Scientist: The binder covers a largely helical surface of a cyclic nucleotide-binding domain-containing protein from Bacteroidales, reaching onto nearby strands and loops.

The target is: MDITSFSCPSKDTILQNTMNKLESIWDEISYPKGFILFTKDKIERDVYLIKQGIARAYIEVDGRDITIWFGKENDIIISAQGYVNGEKGYETIELLEDSVLYKMNLKQLHELYQQDLEVCNWARQFIEKEFVGTEHRLISSLSMTATERYLRLMKEKPEILQRVQLRHIASYLGISSEHLSRIRASTKSMTI

The starting two-helix minibinder is: MSPKEKILVALRSIHRDQMELYELFGRRARGPGSGVTDEDIDEQRQKIKAKLDELQELIIEAYR

Modelled complex:
Amino acid sequence: MDITSFSCPSKDTILQNTMNKLESIWDEISYPKGFILFTKDKIERDVYLIKQGIARAYIEVDGRDITIWFGKENDIIISAQGYVNGEKGYETIELLEDSVLYKMNLKQLHELYQQDLEVCNWARQFIEKEFVGTEHRLISSLSMTATERYLRLMKEKPEILQRVQLRHIASYLGISSEHLSRIRASTKSMTI
Amino acid sequence: MSPKEKILVALRSIHRDQMELYELFGRRARGPGSGVTDEDIDEQRQKIKAKLDELQELIIEAYR
Repeated sequence: MDITSFSCPSKDTILQNTMNKLESIWDEISYPKGFILFTKDKIERDVYLIKQGIARAYIEVDGRDITIWFGKENDIIISAQGYVNGEKGYETIELLEDSVLYKMNLKQLHELYQQDLEVCNWARQFIEKEFVGTEHRLISSLSMTATERYLRLMKEKPEILQRVQLRHIASYLGISSEHLSRIRASTKSMTI
Repeated sequence: MSPKEKILVALRSIHRDQMELYELFGRRARGPGSGVTDEDIDEQRQKIKAKLDELQELIIEAYR
């Protein structure tokens, strides 16, 4: 989460205090590139903070993989089912690099929110930021060209373009790999 | 309404309920005597869960 608002008087201090508190409930786990962290039809009741690596979320529709999200260092991997017990999800989480994650049980995390206002406020601000990001992606898909969406991705998350295979980026943008290659060629001379 | 517009409306509704859940968490975190029960928290979580299940169906349909 990145809040640069005036309501956040010491972002680095608040973040460090929050991380120290989360450390009491997390387990550090490493997985190799290609590991499937969540499978569709299984529910994980854990939240993962990415210490190192990149993940994607994708859904399968009529035999097609559709990438809906990328996460990198300091992003959080959460199941849609992370709020409730016992339901299967629809998305698969794949690690695109050798990764180090901090695994936290969702029940313990929610208990901590109810005990510590600083952690609760951090979580609320994170959820608000993720909602804004998701909303912008949906609006962009309704109103922007593939080239404009690519340029926005380059500006906002250049590390994804450097570290993720072309086919996954194309899937995320809703275009073919060939179309993406043409966009990259035509925009390479426009970036400094 | 287009499939992606249906997703956006559902997402806004879920976000509203998520903010209410964090409000309940924060009320308990401020100290004893909040009046917020475990049942209040669980009820709000189930409300969000139901909407997440609906969102999942909307997402699958939008990419069909």

Colleague: All structures and outcomes here are computed predictions, not measurements. Each variant carries substitutions in the binder and is compared with the baseline, the best design so far.

Scientist: Is asparagine in place of Arg28 likely to gain or lose affinity?

Colleague: It is predicted to lose affinity. On the first helix, both side chains lie against target Gln114 and hydrogen-bond to it, so the contacts don't explain the loss. Arg28 stays.

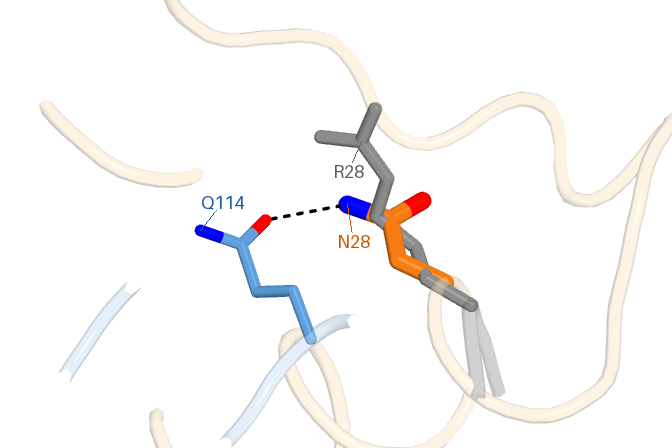
Asparagine (orange) in place of Arg28 (gray), beside target Gln114 (blue). Here and below, any dashes link polar atoms that lie close in one sampled model; the text follows the consensus of the predictions, so the two can differ.

Scientist: Do tryptophan in place of Leu11 and tyrosine in place of Lys49 give the target a stronger partner?

Colleague: No, a far weaker one is predicted. Leu11 rests on target Phe131, and Lys49, on the second helix, forms a salt bridge with target Glu87. The variant has no reliable placement. Added bulk or lost charge could be responsible.

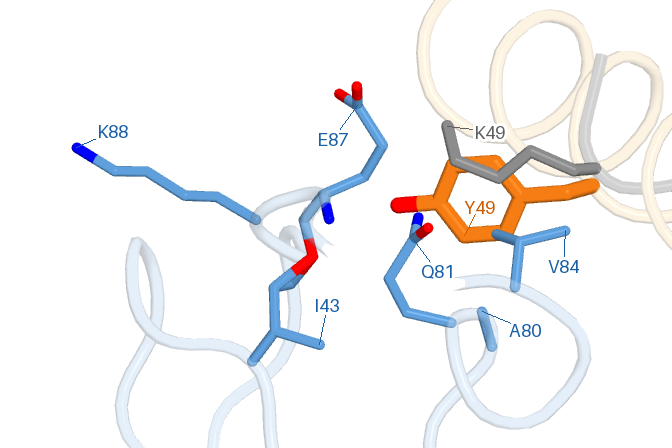
Tyrosine in place of Lys49, overlaid on the earlier pose near target Gln81, Val84 and Glu87.

Scientist: Is arginine in place of Tyr22 harmful or helpful to the complex?

Colleague: Very harmful, by prediction. From the first helix, Tyr22 nestles among target Tyr113, Ala123, Arg124 and Ile127. With arginine, the binder's position becomes uncertain. This largely nonpolar pocket probably suits a ring better than a positive charge beside the target's own arginine.

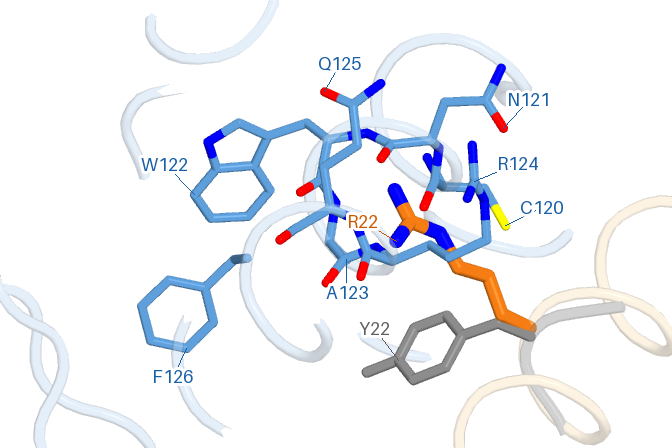
Arginine in place of Tyr22, overlaid on the earlier pose near target Cys120, Ala123 and Arg124.

Scientist: Would methionine in place of both Leu52 and Ile59 raise or lower affinity?

Colleague: Predicted affinity rises, and this becomes the baseline. On the second helix, Leu52 touches target Ala80, while Met52 also reaches Gln81 and Val84. Binder position 59 shifts from target Tyr90 to Ile68. Longer, flexible nonpolar chains may follow this surface better, though neither substitution can take the credit alone.

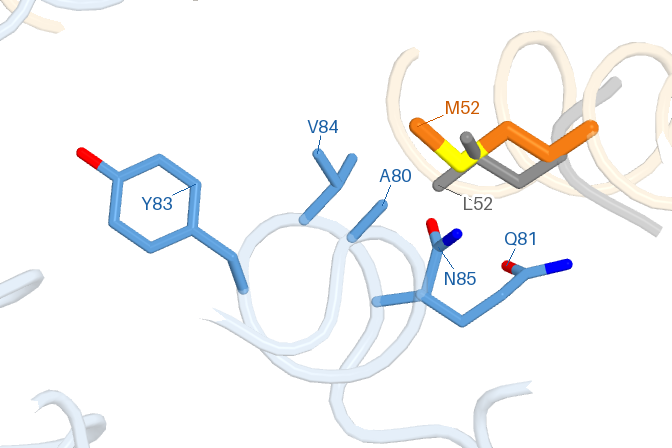
Methionine in place of Leu52, with target Ala80, Gln81 and Val84.

Scientist: Do aspartate in place of Lys4 and arginine in place of Lys49 make a stronger partner?

Colleague: No, a much weaker one is expected. Early in the first helix, Asp4 keeps the contact with target Leu142 but loses Ser141. Lys49 lies against target Asn85 and Glu87, whereas Arg49 only grazes Gln81 and Val84. Positive charge alone may not suffice there, but the charge reversal at position 4 could also be the cause.

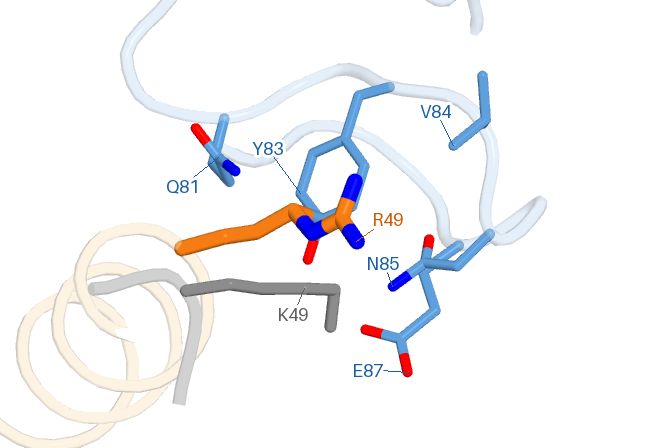
Arginine in place of Lys49, with target Gln81, Val84, Asn85 and Glu87.

Scientist: Do leucine in place of Phe25 and arginine in place of Tyr63 help or harm the complex?

Colleague: They harm the modelled complex greatly. Phe25 meets target Tyr113 and Gln114. Tyr63, ending the second helix, touches target Ile66 and makes a backbone hydrogen bond with target Arg64. No dependable arrangement emerges for the variant, suggesting that one or both rings supply useful packing.

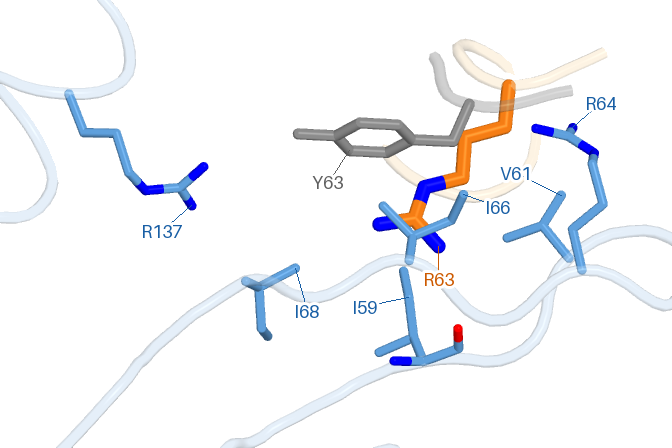
Arginine in place of Tyr63, overlaid on the earlier pose near target Val61, Arg64 and Ile66.

Scientist: With glutamate in place of Leu8 and tryptophan in place of Gln46, is affinity likely to rise or fall?

Colleague: It is predicted to fall sharply. Leu8 leans on target Glu135, while Gln46, on the second helix, has no consistent partner. The variant cannot be placed with confidence. Repulsion between the glutamates is plausible, although tryptophan may contribute.

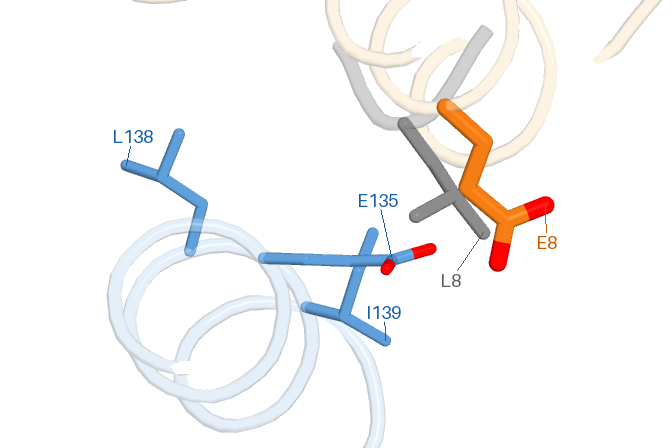
Glutamate in place of Leu8, with target Glu135, Leu138 and Ile139.

Scientist: Does the target get a stronger partner with aspartate in place of Gly26 and methionine in place of Tyr63?

Colleague: No, the computed partner is far weaker. Gly26 skims target Leu117 and Cys120, whereas Asp26 forms a salt bridge with target Arg124. Met63 keeps the backbone hydrogen bond and the contact with target Ile66, adding target Ile59 and Val61. These gains don't explain the result. A charge near nonpolar residues, or the missing ring, may outweigh them.

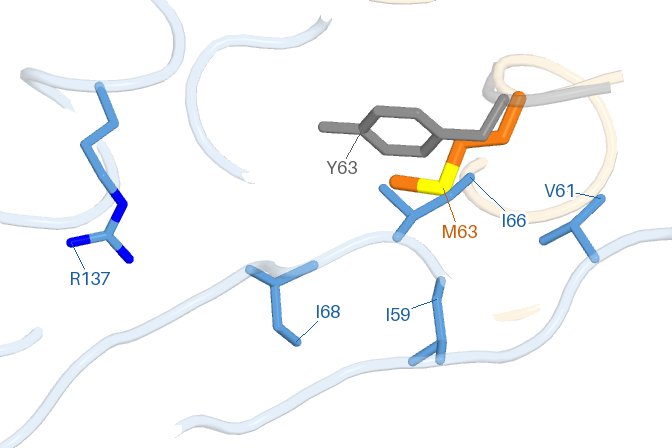
Methionine in place of Tyr63, with target Ile59, Val61 and Ile66.

Scientist: Is tyrosine in place of Phe25 harmful or helpful?

Colleague: Helpful in the prediction, so it joins the baseline. Both rings sit against target Tyr113 and Gln114. The hydroxyl may suit this partly polar patch, but it shows no new hydrogen bond to account for the gain.

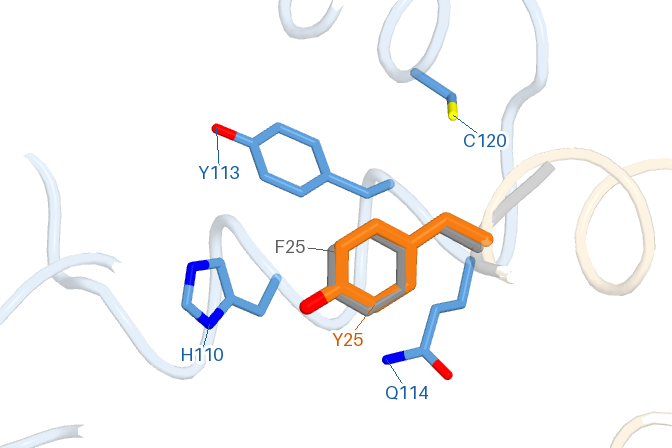
Tyrosine in place of Phe25, with target His110, Tyr113 and Gln114.

Scientist: Does tyrosine in place of Lys49, by itself, gain or lose affinity?

Colleague: A large loss is predicted. Lys49 touches target Asn85 and pairs with Glu87, while the tyrosine variant finds no trustworthy fit. This substitution is damaging even without Trp11, probably because a slim, positive chain suits the site better than a bulky neutral ring.

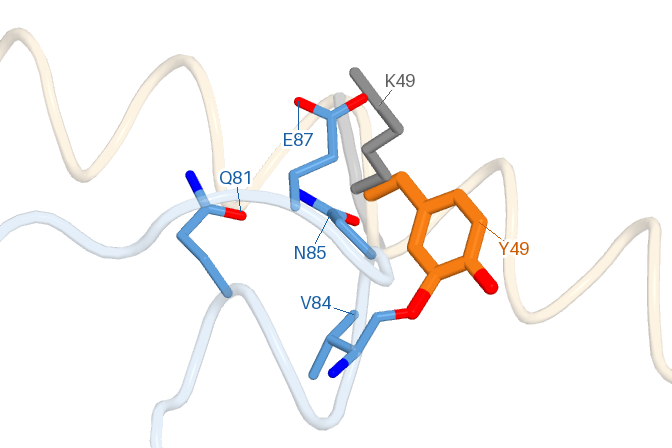
Tyrosine in place of Lys49, with target Val84, Asn85 and Glu87.

Scientist: Do leucine in place of Ile7 and glutamate in place of Gln18 make a stronger partner?

Colleague: Yes, a stronger one is predicted, and both enter the baseline. These first-helix positions keep their respective contacts with target Leu138 and Ile127. Elsewhere, binder Met59 gains target Tyr90 and binder Tyr63 gains target Ile68, while binder Leu11 leaves target Phe131 and Thr134. The binder may settle differently, but neither substitution is isolated as the cause.

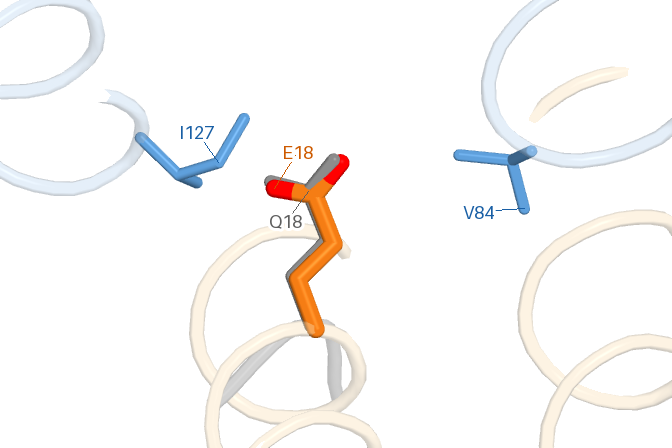
Glutamate in place of Gln18, with target Val84 and Ile127.

Scientist: Are phenylalanine in place of Tyr22 and glutamine in place of Arg64 harmful or helpful?

Colleague: Roughly neutral by prediction, so the baseline stands. Phe22 loses the hydrogen bond to target Tyr83 but fills the same pocket, suggesting that the ring matters more than its hydroxyl. At the binder's tail, Gln64 trades a salt bridge with target Asp62 for contact with Val61. The effects could also offset each other.

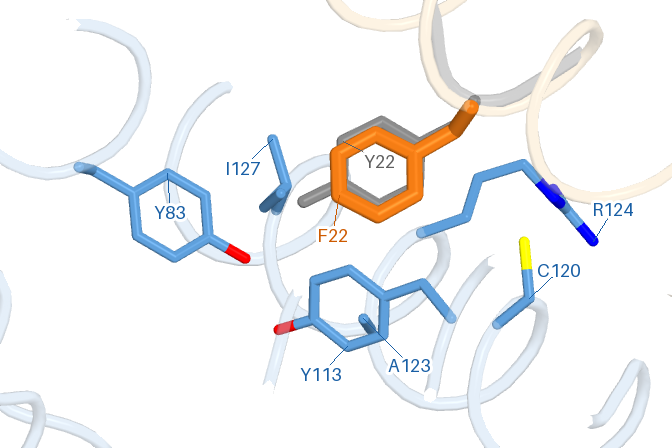
Phenylalanine in place of Tyr22, with target Tyr83, Tyr113, Arg124 and Ile127.

Scientist: Which way does affinity go with asparagine in place of Leu8 and valine in place of Ile48?

Colleague: Steeply down, in the prediction. Leu8 now lies across target Glu135, Leu138 and Ile139, and Ile48, on the second helix, meets target Val84. The variant's docking is unresolved. Making one side chain polar and shortening the other probably costs hydrophobic packing, in unknown shares.

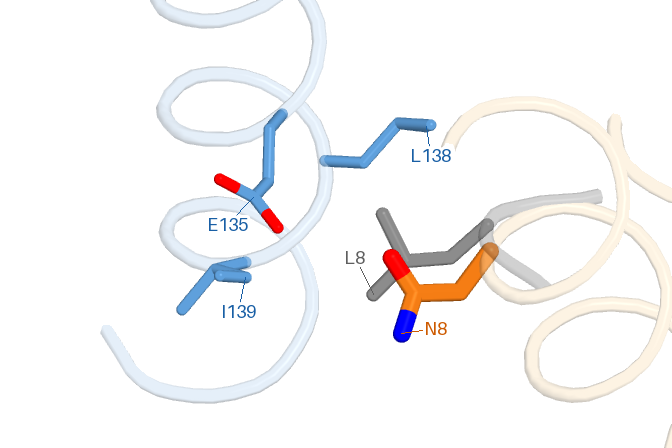
Asparagine in place of Leu8, overlaid on the earlier pose near target Glu135, Leu138 and Ile139.

Scientist: Do valine in place of Arg12 and glutamate in place of Lys49 give a stronger partner?

Colleague: No, a far weaker one is expected. On the first helix, Val12 still touches target Phe131 but lacks arginine's salt bridge to Glu135. Glu49 loses the bridge to target Glu87 and merely brushes Val84 and Asn85. Both substitutions remove a positive charge facing an acid, so either could matter.

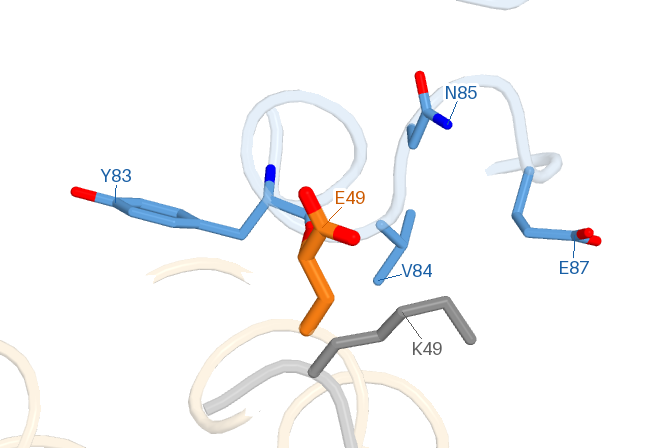
Glutamate in place of Lys49, with target Val84, Asn85 and Glu87.

Scientist: Do methionine in place of Glu5 and valine in place of Arg30 help or harm?

Colleague: Neither: predicted binding is about the same, and they are not kept. Before and after, position 5 contacts target Leu142 and position 30 scarcely reaches target Leu117. These sites at opposite ends of the first helix seem tolerant.

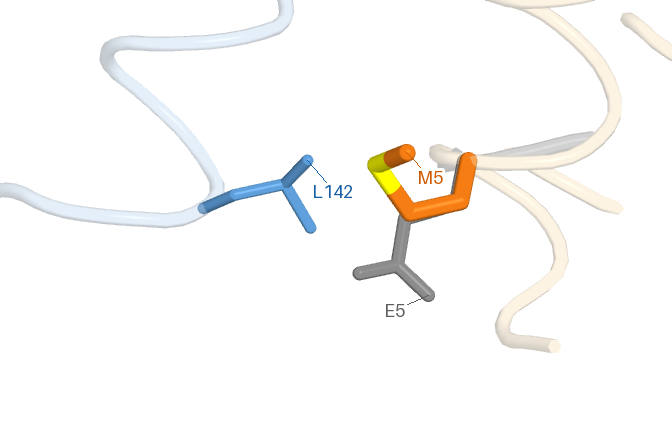
Methionine in place of Glu5, with target Leu142.

Scientist: Is affinity likely to rise or fall with asparagine in place of Arg28 and tyrosine in place of Arg64?

Colleague: Computed affinity falls a long way. Asn28 keeps the hydrogen bond to target Gln114. Tyr64 replaces the salt bridge to target Asp62 with a hydrogen bond and also touches Val61. The lost charge pairing may hurt, but Asn28 alone is unfavorable in the starting design, so tyrosine cannot be singled out.

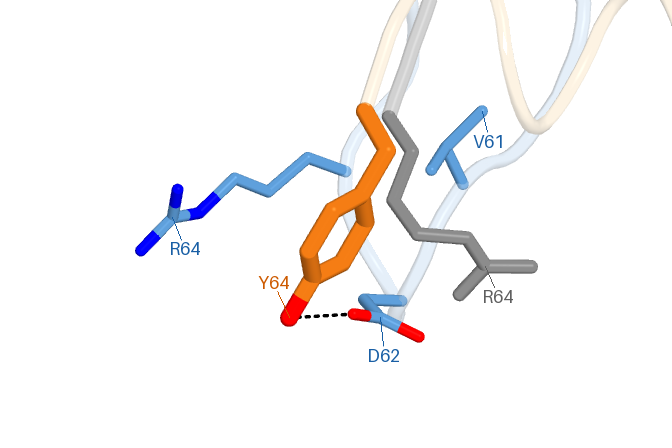
Tyrosine in place of binder Arg64, with target Val61, Asp62 and Arg64.

Scientist: Does glutamine in place of Ile41 give the target a stronger partner?

Colleague: No, a roughly equivalent one is predicted, so Ile41 stays. On the second helix, isoleucine hardly reaches target Gln114, whereas glutamine hydrogen-bonds to it. Meanwhile, binder Lys49 loses its salt bridge to target Glu87. The changes may cancel, or that bridge may be only part of what lysine offers.

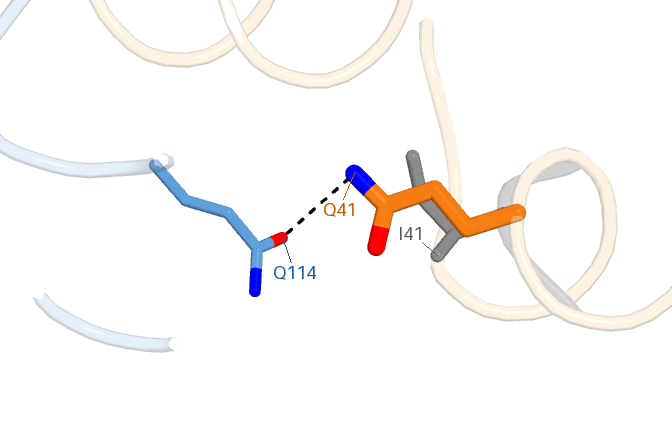
Glutamine in place of Ile41, with target Gln114.

Scientist: Which design is best overall?

Colleague: The one carrying Leu7, Glu18, Tyr25, Met52 and Met59. It is predicted to bind far better than the start, with a confidently modelled interface.

Its sequence is: MSPKEKLLVALRSIHRDEMELYELYGRRARGPGSGVTDEDIDEQRQKIKAKMDELQELMIEAYR

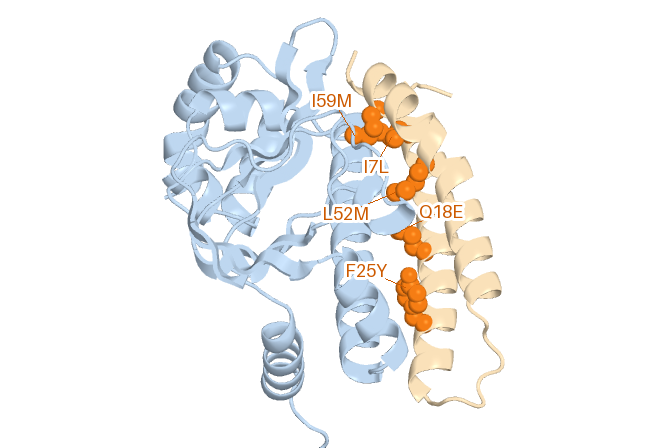
The final complex, with the target pale blue, the binder pale orange and side chains that differ from the start as orange spheres.

Scientist: What does this target want from a binder?

Colleague: The predictions favor nonpolar packing flanked by well-placed positive residues. On the first helix, that means leucines at 7 and 8 against the target's Leu138 region, an aromatic ring at 22 between target Tyr113 and Ile127, and tyrosine at 25. On the second, they favor the methionine pair, with 52 over target Ala80 and Val84 and 59 against target Ile68 and Tyr90, along with keeping Tyr63 on the strands.

They also favor retaining Arg12 opposite target Glu135, Arg28 beside target Gln114, and lysine at 49 near target Glu87. The evidence is most direct at positions 22, 25, 28 and 49, where substitutions appear singly.

They argue against arginine at 22, any tested replacement of Lys49 and, less certainly, polar residues at 8 or losing the ring at 63. Extra contacts are a poor guide on their own, since a new hydrogen bond or salt bridge can accompany unchanged or much weaker predicted binding.